The target was TCEL_00292, a UPF0342 family protein from Clostridiaceae. Its binding site lay across helices that mix exposed hydrophobic side chains with charged and polar ones, and the binder was a nanobody of 123 residues.

Target sequence: MNIYDKAHELARLLKNSPEVLEYKKMVEKIKQNEENKKIVEDLRKKELEVYSKQLQGIQVSKEELDAINNLYSIIQFNNDIRQYLEAERRFSILWQDIIKILGDAIEIDFNPNL

Starting nanobody: EVQLVESGGGLVQPGGSLTLSCAASGFVFSLAAMAWYRQAPGKKRELVAYILDPRLIKYMDSVKGRFTISRDNAKNSVYLQMNSLRAEDTAVYYCAKSRGFGFGYSSEEFAYWGQGTLVTVSS

Numbering runs sequentially along each chain and follows no antibody scheme. All structures and binding outcomes here were predicted by computer, and none was measured. Each trial changed the best nanobody so far, called the template.

Following S30V, the target was predicted to be bound far worse than by the starting template. S30, in CDR1, had only grazed target Q76, and the variant could not be placed reliably on the target. So light a contact did not explain the loss, though a branched, nonpolar side chain may have suited the loop poorly.

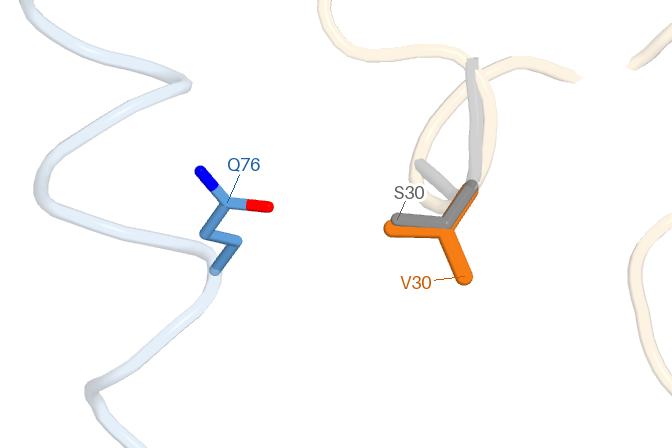
S30V laid onto the template's pose beside target Q76, with the old side chain gray, the new one orange and target residues blue. In every panel, a dashed line is a polar contact in that particular model; some don't hold up in repeat predictions, and the text doesn't count them.

The V28Y change greatly reduced predicted binding. V28, also in CDR1, had rested against target Y72 and Q76, whereas the tyrosine variant had no dependable pose. A compact valine probably fitted a space against the helix that could not take an aromatic ring.

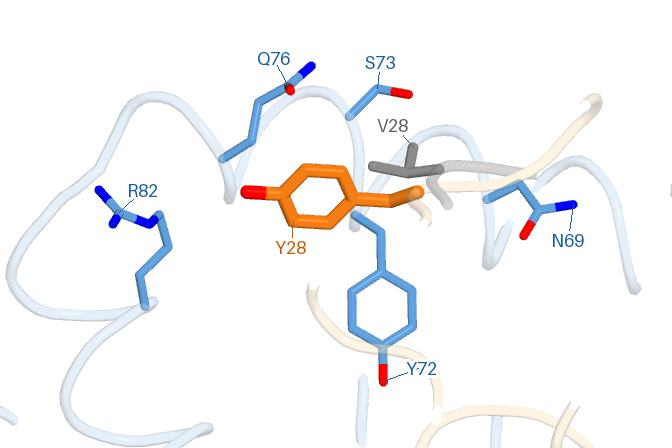
V28Y with target N69, Y72, S73, Q76 and R82.

Engineered into the template, F101I roughly preserved predicted binding, and it was not carried forward. Both side chains at this CDR3 position lay against target L43, R44 and L85, suggesting that this patch needed no aromatic ring. Elsewhere, binder K58 gained contact with target I93, and binder S98 a hydrogen bond to target R89, without net benefit.

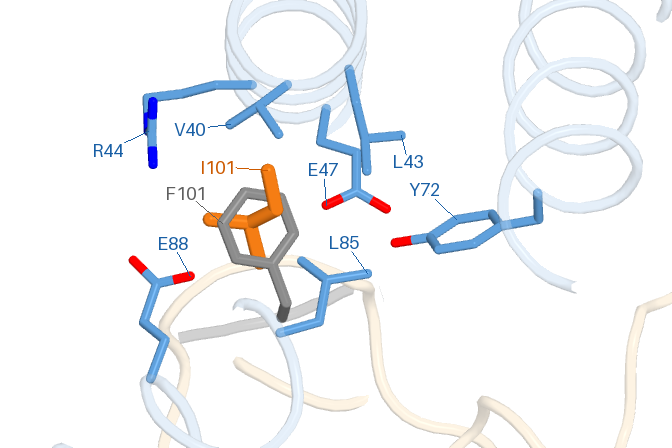
F101I among target residues including L43, R44 and L85.

In the R99E variant, modelled recognition of the target was poorer than in the template. R99, in CDR3, had lain against target Y51 and hydrogen-bonded to target Q54. No trustworthy pose emerged with glutamate, which is shorter and oppositely charged, and presumably could not reproduce that pairing.

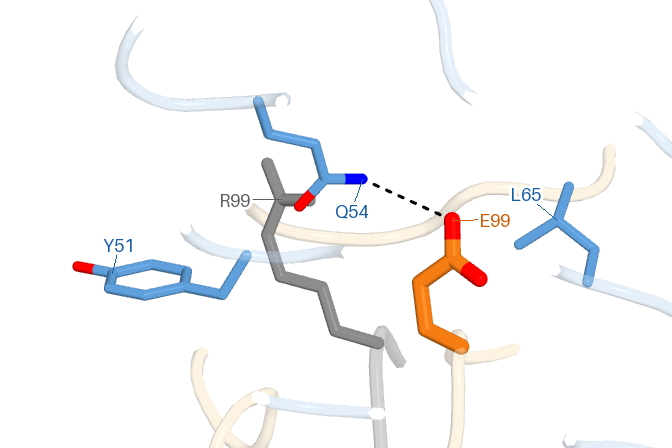
R99E with target Y51, Q54 and L65.

After G26S+S30I+G104P, the target was expected to be bound less well. In CDR1, G26 had brushed target N69 and S30 target Q76, while G104 in CDR3 had skimmed target S92, I93 and Q96. The variant's placement was uncertain. Replacing glycines restricts the shapes a loop can adopt, but no single change could be blamed.

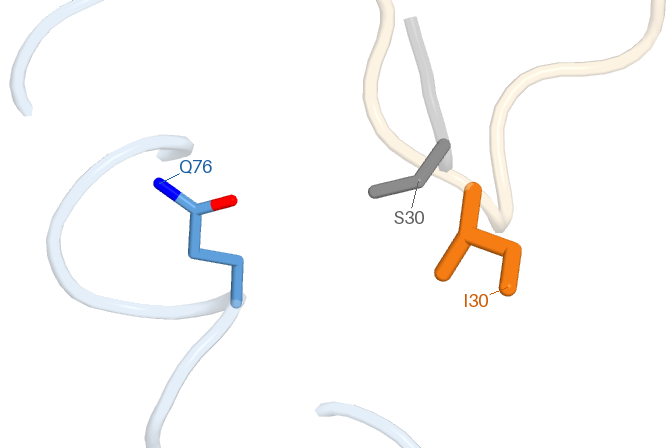
S30I laid onto the template's pose beside target Q76.

The L52Y change improved predicted binding, and this variant became the template. Leucine at this CDR2 position had contacted target R89; tyrosine kept that contact and also reached target E86. A broad ring with a polar tip plausibly suited these long, charged side chains. Binder E109 also gained a salt bridge to target R89, while binder Y105 lost a backbone hydrogen bond to target Q96.

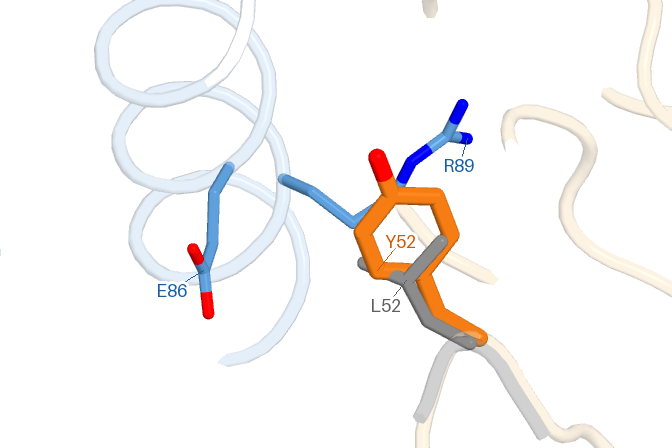
L52Y with target E86 and R89.

Introduced into this new template, S106I sharply loosened computed binding. S106, in CDR3, had made only glancing contact with target Q96, and the variant found no convincing pose. The contacts offered no clear reason for so large an effect.

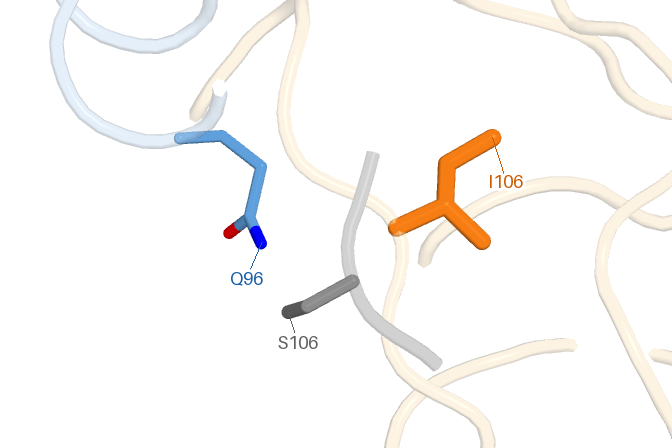
S106I laid onto the template's pose beside target Q96.

With G102H, predicted recognition fell below that of the template. G102, in CDR3, had made a backbone hydrogen bond to target S92. Histidine bonded to target R44 instead, and the salt bridge from binder E109 to target R89 disappeared. The new bond apparently did not repay those losses.

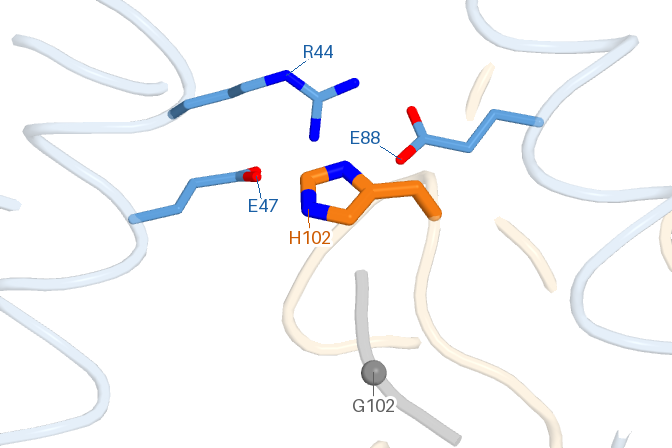
G102H with target R44, E47 and E88, the old binder laid onto the new pose.

Following L56F+G100T+G102F, the target was predicted to be held far more weakly. L56, in CDR2, had nestled against target R89, R90 and I93, while the CDR3 glycines G100 and G102 had made backbone hydrogen bonds to target R89 and S92, respectively. No reliable complex was obtained. Each change added bulk where the chains came close, so crowding was a plausible cause.

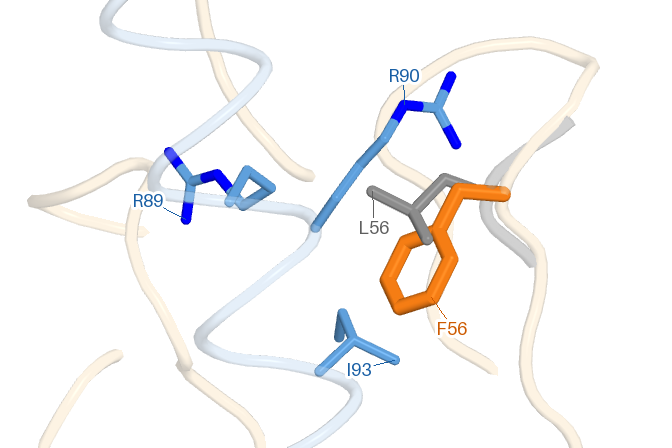
L56F laid onto the template's pose with target R89, R90 and I93.

The effect of Y52Q was a large drop in modelled binding. Binder Y52 had covered target E86 and R89, and glutamine left the pose unresolved. Since tyrosine outperformed both nonpolar leucine and polar glutamine, its broad ring probably mattered more than polarity alone.

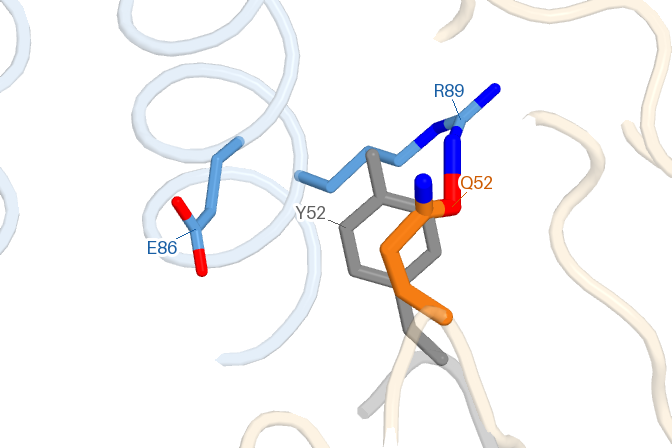
Y52Q with target E86 and R89.

Built into the template, S98D tightened predicted binding and was carried forward alongside L52Y. Serine at this CDR3 position had scarcely reached target R89, whereas aspartate lay against it and formed a salt bridge. Binder E109 lost its own bridge to that arginine, suggesting that position 98 was the better place for the negative charge.

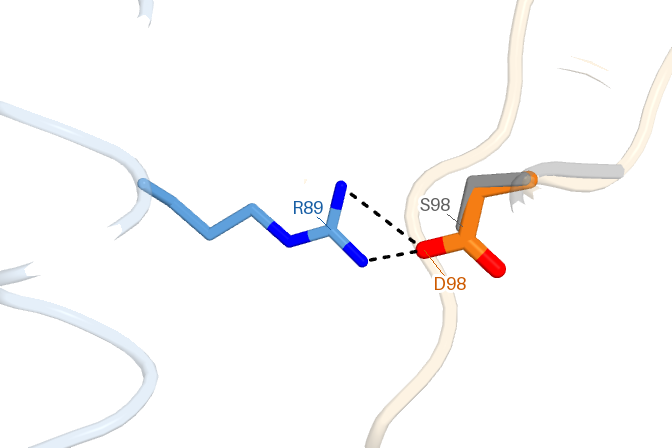
S98D with target R89.

In the F27L+F101E+Y112E variant, computed recognition was far poorer. Binder F101, which in this template lay against target E47, L48 and Y51, became a glutamate that merely grazed E47. In CDR1, position 27 lost its faint contact with target N69, and in CDR3, position 112 lost one with target Q54 but still brushed target L65. The pose shifted, bringing binder E1 near target K62 and D66. Trading a hydrophobic ring for an acid beside target E47 probably hurt, although that change was not tested alone.

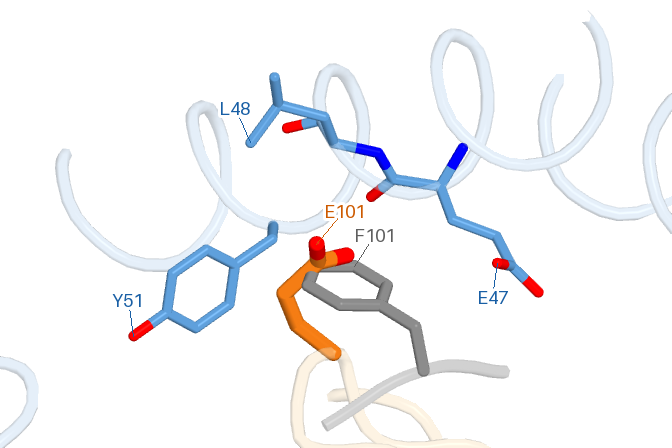
F101E with target E47, L48 and Y51.

After D98S+R99F+F103G, all in CDR3, the target was expected to be bound about equally well, and the template stayed. Binder F99 kept the contact with target Y51 and added target E47, V50 and L65. However, S98 gave up the salt bridge to target R89, and G103 lost the packing of its former ring against target F91 and S92. Gains and losses may have cancelled.

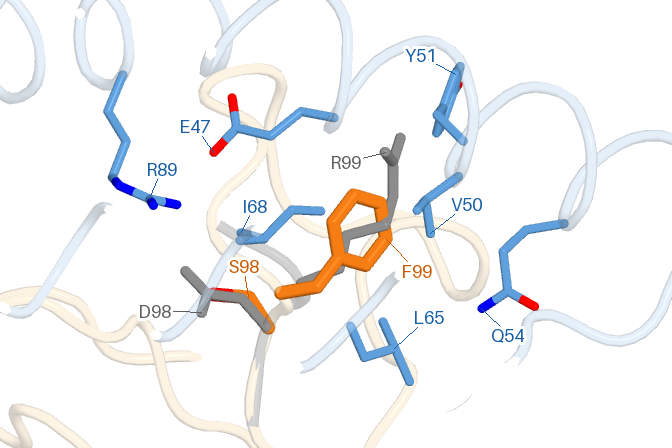
R99F and D98S with target residues including E47, V50, Y51, L65 and R89, the old binder laid onto the new pose.

The L56H+K58T+R99F combination severely reduced predicted binding. In CDR2, L56 had contacted target R89, R90 and I93, and K58 had touched target I93 and formed a salt bridge with target D97. Binder R99 had leaned on target Y51. The variant could not be positioned with confidence. Because R99F had been tolerated in different company, suspicion fell on the loss of hydrophobic contact and charge pairing in CDR2.

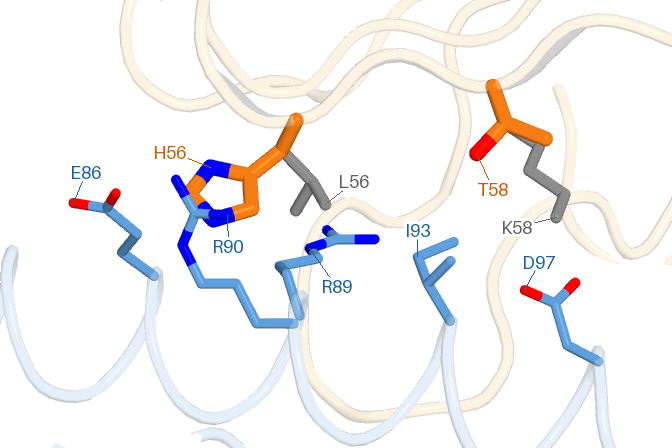
L56H and K58T laid onto the template's pose with target E86, R89, R90, I93 and D97.

Placed in the template, V28T+F101Y+S106L greatly loosened modelled binding. Binder V28 had sat against target Y72 and Q76, and binder F101 against target E47, L48 and Y51, while S106 had lacked a steady partner. No credible pose resulted. Adding hydroxyl groups to packed, nonpolar side chains may have been costly, but the leucine could also have contributed.

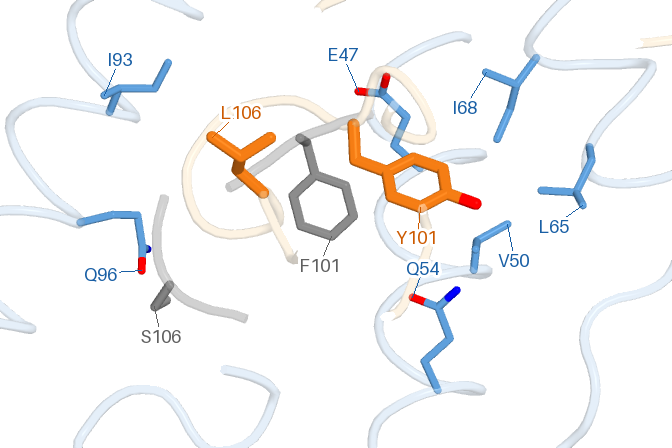
F101Y and S106L with target residues including E47, V50, I93 and Q96.

With S106I, now on the template carrying D98, predicted recognition was poorer. Unlike the serine, isoleucine reached target Q96, but only lightly. Binder F101 exchanged its packing against target E47 and L48 for backbone hydrogen bonds to target E47 and Y72. Binder Y105 lost its hydrogen bond to target D97, although binder Y50 gained one to target R89. The change seemed to disturb CDR3 for little return.

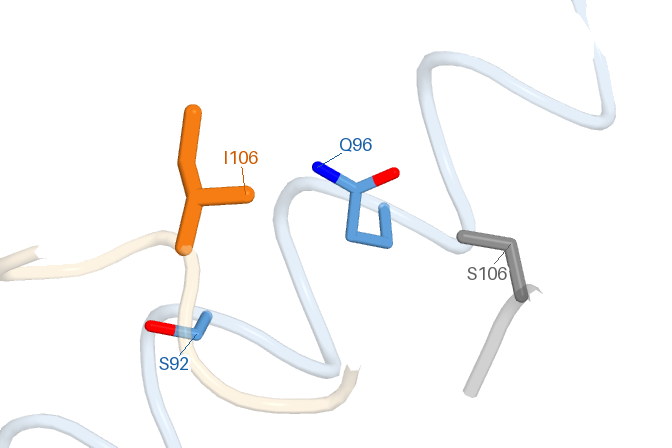
S106I with target S92 and Q96, the old binder laid onto the new pose.

Following F101P+S106I+A111Y, the target was predicted to be bound better, and all three CDR3 changes were kept. P101 sat against target L85 and R89, while binder F103 occupied the patch of target E47, L48 and Y51 that F101 had held. I106 now packed against target Q96 and K100, with a backbone hydrogen bond to Q96. Y111 had no lasting contact, where alanine had brushed target Q54. Binder L31 and Y50 gained hydrogen bonds to target R89. Since S106I alone had twice fared worse, its companions may have reshaped the loop to accommodate it, but their contributions were not separated.

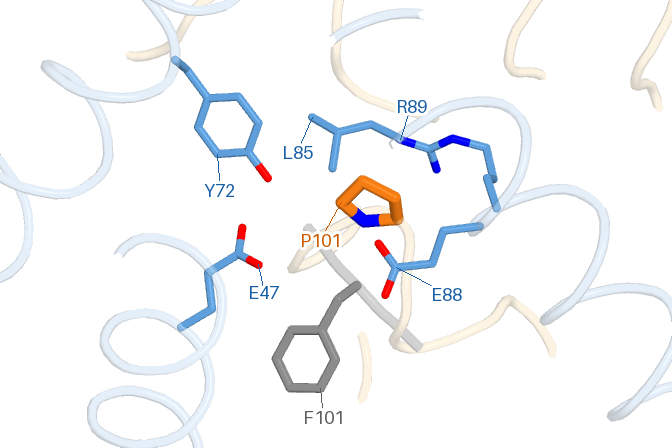
F101P with target E47, Y72, L85, E88 and R89, the old binder laid onto the new pose.

The best design overall was therefore L52Y+S98D+F101P+S106I+A111Y. Its interface was modelled with confidence, and its predicted binding was far better than that of the start.

Final nanobody: EVQLVESGGGLVQPGGSLTLSCAASGFVFSLAAMAWYRQAPGKKRELVAYIYDPRLIKYMDSVKGRFTISRDNAKNSVYLQMNSLRAEDTAVYYCAKDRGPGFGYISEEFYYWGQGTLVTVSS

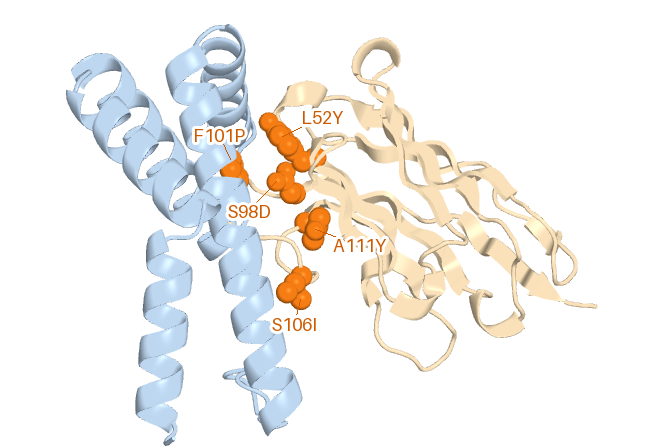
The whole final complex, with the target pale blue, the binder pale orange and side chains that differ from the start as orange spheres.

Taken together, the predictions favored a binder that surrounded target R89, with a tyrosine ring at position 52, an aspartate at 98 and support from binder Y50 and L56. Nearby, binder D53 paired with target R90 and binder K58 with target D97. In CDR1, the aliphatic V28 and L31 covered the region around target Y72 and Q76. In CDR3, the favored arrangement placed R99 on target Y51, a phenylalanine on target E47, L48 and Y51, and Y105 on target I93 and D97, with glycine at 102. Binder P101 and I106 were favored only as a set with Y111.

The predictions argued against a large ring at binder position 28, branched hydrophobic residues at 30, glutamine at 52, glutamate at 99, histidine at 102 and isoleucine introduced alone at 106. More tentatively, since the evidence came from combined changes, they discouraged an acid at 101 and the replacement of binder L56 or K58.